# Varying an antibody Fv against a bacterial YCII-related domain-containing protein

The target, a YCII-related domain-containing protein: MAQFIFTYHGGRKPESPEEGERMMQEWQHWAAGLGPALINPGNPVGITKVLTAEGPSDLPSPHPIMGFSILEAEDMDQALQLLGGCPHFQLGGTLEISEMMEMPS

The starting Fv, with heavy (H:) and light (L:) chains each numbered sequentially: VH: EVQLVQSGAEVKKPGESLKISCKGSGYDITDDNIGWVRQMPGKGLEWMGIINMFIGITRYSPSFQGQVTISADKSITTAYLQWSSLKASDTAMYYCARHGANVDPKLIGLWGQGTLVTVSS VL: DIVMTQTPLSSPVTLGQPASISCRSSQSLRGWLRVRFLSWLQQRPGQPPRLLIYEISNRASGVPDRFSGSGAGTDFTLKISRVEAEDVGVYYCMQEDRSSATFGGGTKVEIK

The predicted pose of the binder on its target:
């Protein structure tokens, strides 16, 4: 088993309060379906800033995250299969999935 | 009819192993999360743990971590609860239940019929 | 872990009279993907638990409309508008999230 951080990118906002509530329910039901595999449901995130050695950048991040979660799966192929139904895709968004490395002790 | 069907009652002695089963009937359990619940004689319901049937990942209540093993064989659509060494205090009714929110009305609130486990000398 | 505190422990009721059962959670049941689903179960004598109410207020299939659920935040209520003989049993509130569940201690409804 390995852990995978996945980040939410892009996607439009809901166009009405009704769509917003429907999307929230779909997110909640989707997460429930992953069950114990969704080891950290994470959070949505707000503003992203870029900090360099010279200080804060005036340019925005080219690919800001909109939120994150952490999944447990056997391998990357299984992780991709489990995440294929994510509601974020309905809003035109994408996911980036990265295998989390265990630090050597 | 959509059901969770559990294995039959068991009478065991302390120190023996046991594996009880929960099988989906009338639907494909392999995409589900299945929880196990203990009810000691005359007591309330206690959540023991859960398995995702598709990938086999489990989570246990802290009270049951290391006390039991939850597993699955998705080729026969069956979840299991097992003990390596039973104690008299394991005497109880054990239920499996479908875990989580539902979008399919047929799957909402499925509970197995229960398996009575009696452990005595 | 979330603690579900259920009252009363016992509810003796005259046939045809109402019963009300309260359940209080130690934390709010709302959050982004951490949302917790509140349900009510009925366990008749000698039977497995049966779902009555899911997601606070929705009656499960085949559940009579004399059963209703309500609540928000940390406080939830199951009401039986007119208790019938078949309603004798123990009632549990249950919260569950994606990977865990917790039950209230149960309320025994009985005919006095």

Every structure and binding effect here is computed rather than measured.

## The heavy-chain loops

Carrying leucine in place of H:Phe54, isoleucine in place of H:Ala101 and histidine in place of H:Asn102, the binder is predicted to hold the target about as well as the starting design, our first baseline. The phenylalanine rests against target Gln81 and Leu82 (target residues take no prefix), whereas leucine only grazes Leu82. Isoleucine keeps alanine's contact with His29, and neither residue at H:102 steadily engages the target. The substitutions are not kept.

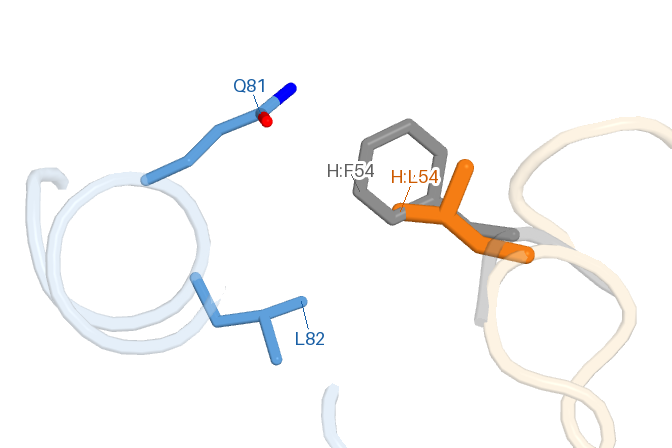
Leucine in place of H:Phe54 beside Gln81 and Leu82, with the old side chain gray, the new one orange and target residues blue. Only one of the repeated predictions is pictured each time, with dashes for its possible hydrogen bonds; the description keeps to bonds found in a majority of the models.

Here's the takeaway for glycine in place of H:Ala101: predicted binding holds steady. Without the methyl group that meets His29, the residue merely brushes His29 and Ala32. That small contact seems to contribute little, and the baseline stands.

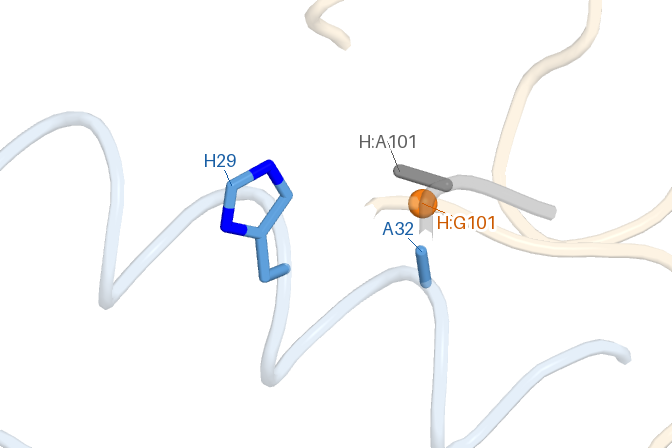
Glycine in place of H:Ala101, with target His29 and Ala32.

## Around the target's Pro36 loop

The next substitution is glutamate in place of L:Ser99, and the modelled hold on the target is tighter. Both residues lie against Pro36. Elsewhere, H:Ile55 picks up Met1, while L:Arg98 loses its hydrogen bond to the Ile39 backbone. Glutamate shows no new salt bridge, and the contacts do not readily explain the gain. This variant becomes the baseline.

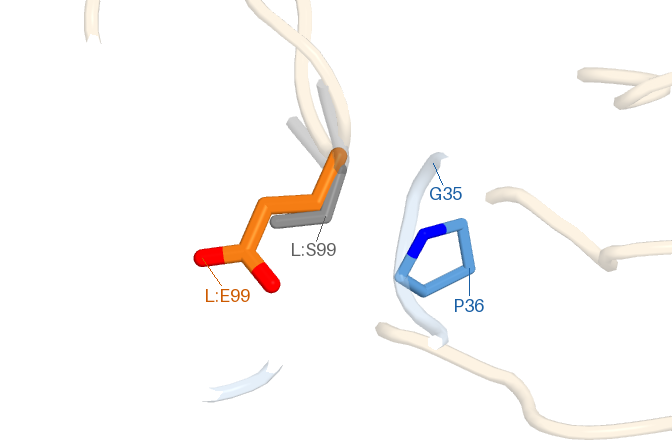
Glutamate in place of L:Ser99, with target Gly35 and Pro36.

I'd call phenylalanine in place of H:Ile57, asparagine in place of H:Arg59 and histidine in place of L:Arg98 a losing combination for predicted binding. Each position keeps its partners, with phenylalanine adding Met1 and histidine adding Ala32. The cost may lie with their neighbours: although L:Trp32 gains contacts, H:Phe54 leaves Gln78, L:Leu33 leaves Pro41, and L:Arg34 loses its hydrogen bond to Asn40. Touching more residues locally need not improve the whole interface.

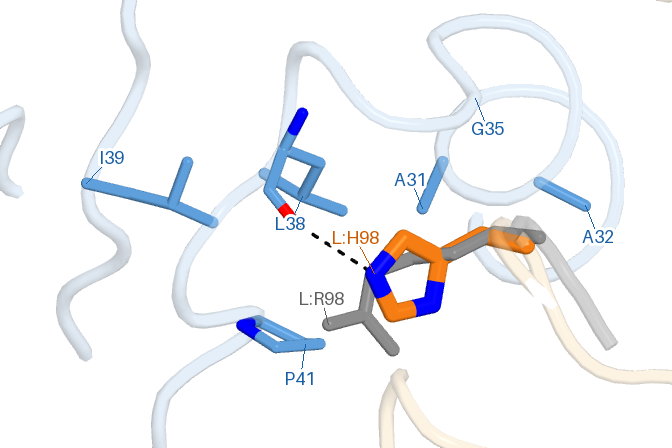
Histidine in place of L:Arg98, with target Ala32, Gly35, Leu38, Ile39 and Pro41.

In our computational screen, methionine in place of H:Ile50, alanine in place of H:Phe54 and asparagine in place of H:Ala101 together weaken binding. Methionine stays on Pro36, and H:101 shifts from His29 to Ala32 and Gly33. At H:54, a ring spanning Gln78, Gln81 and Leu82 gives way to just a backbone hydrogen bond with Gln78. Uncovering that helical surface is a plausible cost, though this trial does not isolate it.

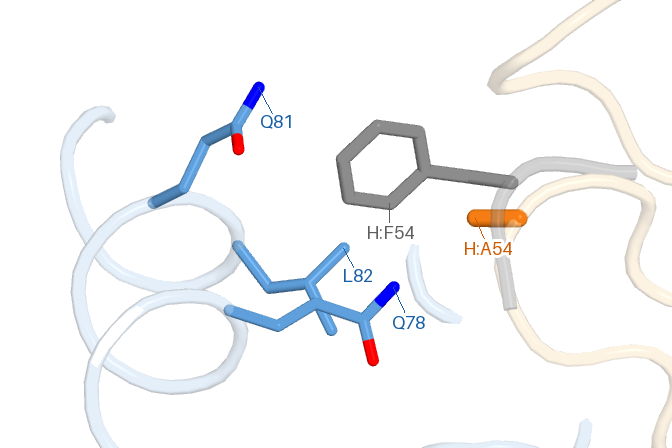
Alanine in place of H:Phe54, with target Gln78, Gln81 and Leu82.

With threonine in place of H:Ile55, lysine in place of L:Gly31 and alanine in place of L:Glu99, the binder forms a weaker predicted interaction than the baseline. Isoleucine reaches Met1, Ala37, Gln78 and Leu82, but the smaller threonine keeps only Leu82. Lysine loses glycine's backbone hydrogen bond to Gln28. Alanine still meets Pro36, but replaces the glutamate that helped earlier. Any of these could contribute.

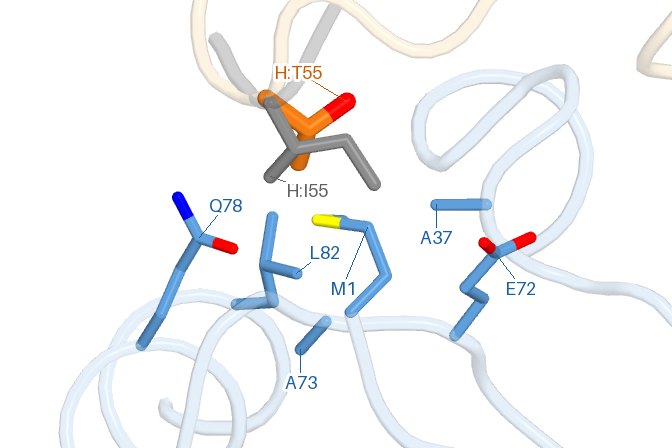
Threonine in place of H:Ile55, with target Met1, Ala37, Gln78 and Leu82.

## The Trp27 and Pro41 patch and its surroundings

For leucine in place of H:Val103, aspartate in place of L:Leu33 and isoleucine in place of L:Val35, the takeaway is that computed binding deteriorates. The new leucine settles against His29, and isoleucine extends from Gln28 to Trp27 and Pro41. Aspartate, however, makes no lasting contact where L:Leu33 meets Trp27, Ala31 and Pro41. A carboxylate is costly to strip of water and probably suits this nonpolar patch poorly. The hydrogen bond from L:Arg34 to Asn40 also disappears.

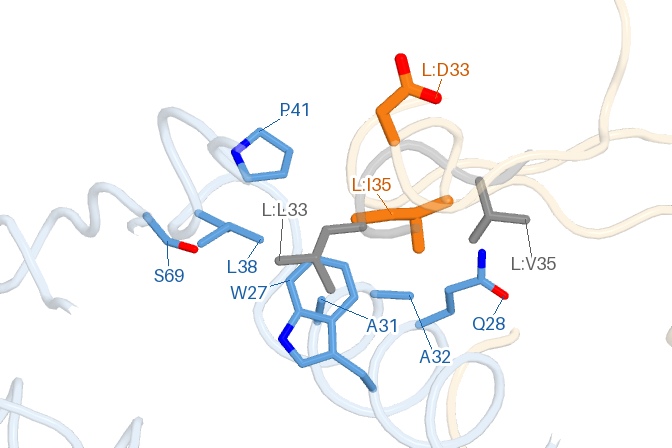
Isoleucine in place of L:Val35 and aspartate in place of L:Leu33, with target Trp27, Gln28, Ala31 and Pro41.

Now the change is valine in place of H:Ile57, leucine in place of L:Phe37 and proline in place of L:Arg98, and the predicted hold is far looser. The variant cannot be placed reliably on the target, so its contacts are unknown. In the baseline, H:Ile57 meets Pro36, Ala37 and Glu72, and L:Phe37 covers Gln28, His29 and Ala32. L:Arg98 lies along Gly35, Leu38 and Pro41 and hydrogen-bonds to the Leu38 backbone. Proline lacks both that reach and a hydrogen-bond donor, making it a reasonable suspect.

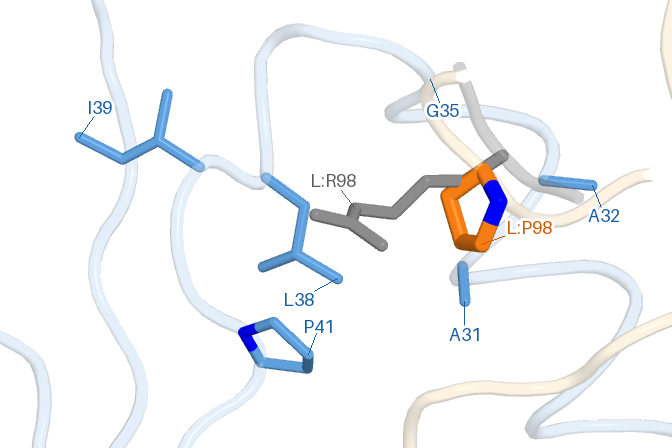
Proline in place of L:Arg98, with target Gly35, Leu38, Ile39 and Pro41.

I'd call valine in place of H:Arg59 neutral for predicted binding. Arginine leans on Pro36 and valine scarcely reaches it, so neither length nor positive charge appears essential here. The baseline keeps its arginine.

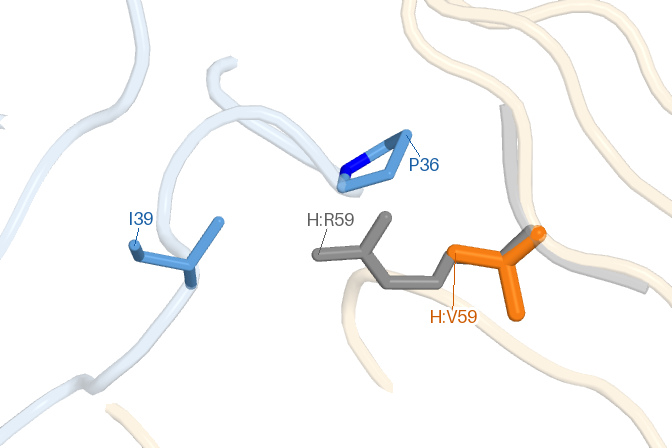
Valine in place of H:Arg59, with target Pro36 and Ile39.

In our screen, asparagine in place of H:Asp31, tyrosine in place of L:Leu33 and asparagine in place of L:Arg34 are predicted to leave binding about unchanged. H:31 loses only a glancing contact with Gly33. Tyrosine keeps Trp27 and trades Ala31 and Pro41 for Met24, Gly42, Asn43 and Pro44, while L:Trp32 leaves Tyr8 and Trp27. Asparagine at L:34 forfeits arginine's hydrogen bonds to Asn40 and the Gly42 backbone. Broader ring contact may offset those losses, and the baseline stays.

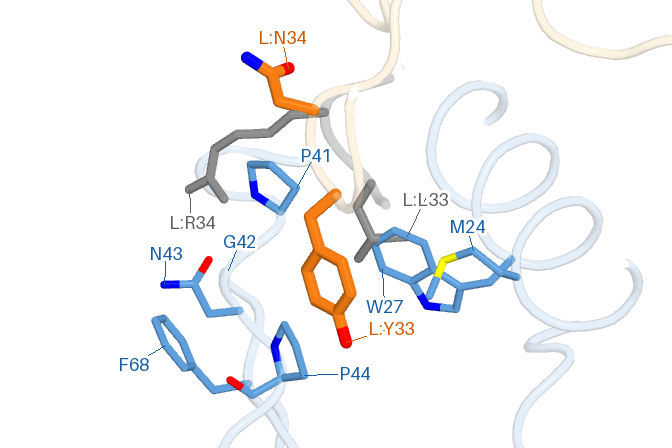
Tyrosine in place of L:Leu33 and asparagine in place of L:Arg34, with target Met24, Trp27 and Pro41 through Pro44.

Carrying threonine in place of H:Ile55, valine in place of H:Ile57 and phenylalanine in place of L:Leu33, the binder forms a stronger predicted interaction than the baseline. Threonine retains Gln78 and Leu82, and valine preserves the contacts with Pro36, Ala37 and Glu72. Phenylalanine gives up Ala31 but spreads from Trp27 and Pro41 across Gly42, Asn43 and Pro44. L:Trp32 again leaves Tyr8 and Trp27. Its backbone now hydrogen-bonds to Gln28, as that of H:Phe54 does to Gln78.

A broad nonpolar ring plausibly suits this tryptophan and proline surface, this time with L:Arg34 still beside it, but no substitution can take sole credit. All three join L:Glu99 in the new baseline.

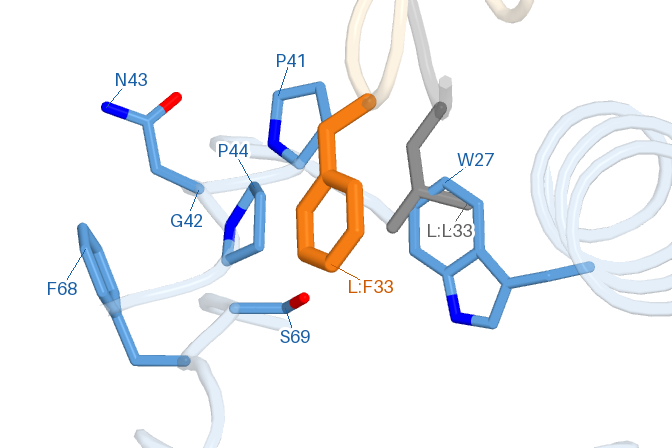
Phenylalanine in place of L:Leu33, with target Trp27 and Pro41 through Pro44.

## CDR-L1, CDR-L3 and the adjoining heavy-chain loops

Here's the takeaway for isoleucine in place of L:Gly31: modelled binding deteriorates sharply. The backbone hydrogen bonds from L:31 and L:Trp32 to Gln28 vanish, as do those from L:Arg34 to Asn40 and Asn43. Glycine may permit a loop shape that larger residues resist, which would also fit the earlier loss of the Gln28 bond with lysine.

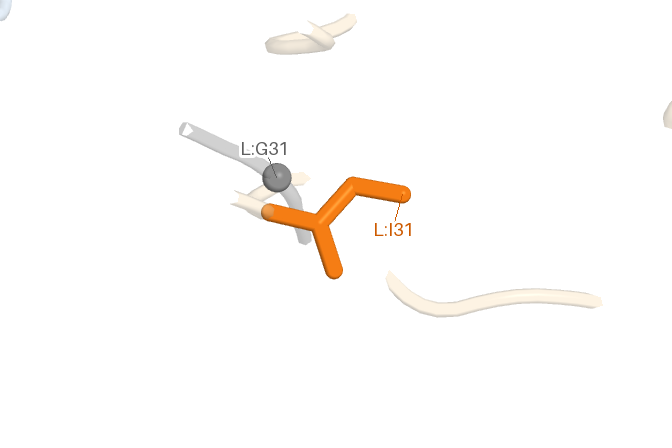
Isoleucine in place of L:Gly31, with no target residue near enough to draw.

Next come asparagine in place of H:Asp31, tyrosine in place of H:Thr55 and alanine in place of L:Arg98, and the expected hold is much looser. No trustworthy binding arrangement emerges. H:Asp31 only skims Gly33 in the baseline, so the other positions are likelier causes. Tyrosine might crowd threonine's site by Gln78 and Leu82, and alanine's methyl group cannot hydrogen-bond to the Leu38 and Ile39 backbone as arginine can.

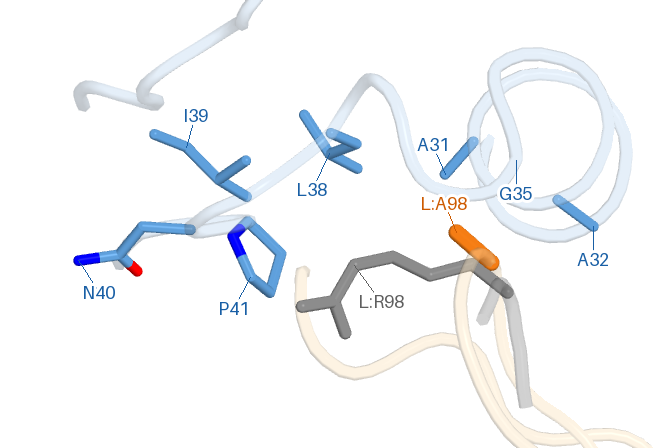
Alanine in place of L:Arg98, with target Ala32, Gly35, Leu38, Ile39 and Pro41.

I'd call asparagine in place of L:Arg36 a loser by a wide margin for predicted binding. Neither residue has a stable target contact, so the effect is presumably indirect, through the shape of CDR-L1. L:Trp32 loses its backbone bond to Gln28, L:Phe33 leaves Pro41, and L:Arg34 releases Asn40. New interactions, including a salt bridge from L:Arg30 to Glu21, apparently fail to compensate.

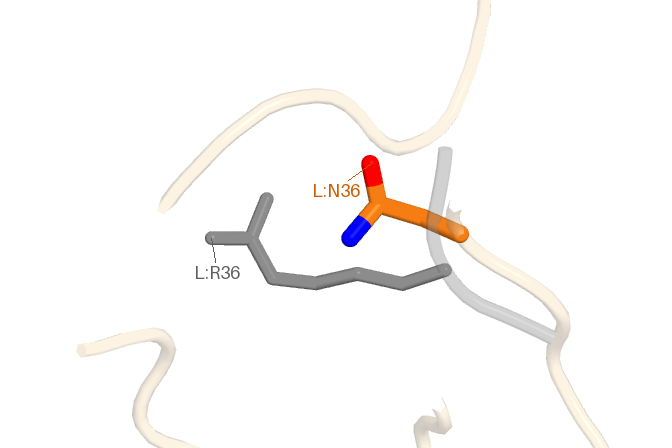
Asparagine in place of L:Arg36, with no target residue close enough to show.

In our screen, glycine in place of H:Ile51, tyrosine in place of H:Val57 and valine in place of L:Glu99 are predicted to weaken binding greatly. The complex is too uncertain for new contacts to be read. All three original residues sit by Pro36, H:Ile51 only marginally. Glycine could loosen CDR-H2, tyrosine could crowd Ala37 and Glu72, and the favorable glutamate is gone, but these effects cannot be separated.

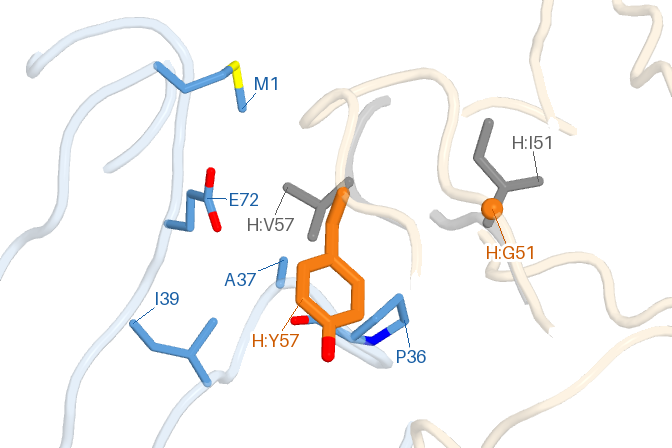
Tyrosine in place of H:Val57 and glycine in place of H:Ile51, overlaid on the baseline's pose, with target Met1, Pro36, Ala37, Ile39 and Glu72.

## The whole interface

The best design of the series carries H:Thr55, H:Val57, L:Phe33 and L:Glu99. It is predicted to bind far better than the start, with moderate confidence in the modelled interface.

Its sequence: VH: EVQLVQSGAEVKKPGESLKISCKGSGYDITDDNIGWVRQMPGKGLEWMGIINMFTGVTRYSPSFQGQVTISADKSITTAYLQWSSLKASDTAMYYCARHGANVDPKLIGLWGQGTLVTVSS VL: DIVMTQTPLSSPVTLGQPASISCRSSQSLRGWFRVRFLSWLQQRPGQPPRLLIYEISNRASGVPDRFSGSGAGTDFTLKISRVEAEDVGVYYCMQEDRESATFGGGTKVEIK

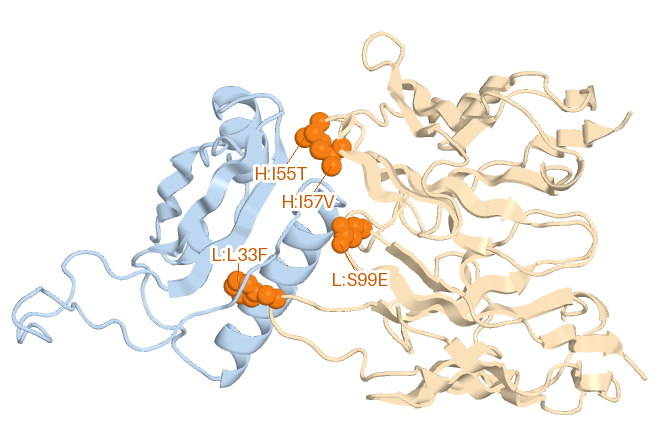
The final complex, with the target pale blue, the binder pale orange and side chains that differ from the start as orange spheres.

On the light chain, the predictions favor a nonpolar residue at L:33, with phenylalanine covering Trp27 and Pro41 through Pro44 in the best design. Beside it, L:Arg34 supplies hydrogen bonds to Asn40, Gly42 and Asn43. Single substitutions support keeping glycine at L:31 and arginine at L:36, probably for loop shape, and choosing glutamate over serine at L:99. A long hydrogen-bond donor appears to suit L:98, since every variant lacking that arginine fares worse, though always alongside other substitutions.

On the heavy chain, they favor a sizeable hydrophobic residue at H:54 against Leu82, and compact residues at H:55 and H:57 when paired with L:Phe33. H:59 and H:101 tolerate smaller side chains. The clearest things to avoid are bulk at L:31 and asparagine at L:36. Combined trials also caution against negative charge at L:33, alanine at H:54 and aromatic rings at H:57.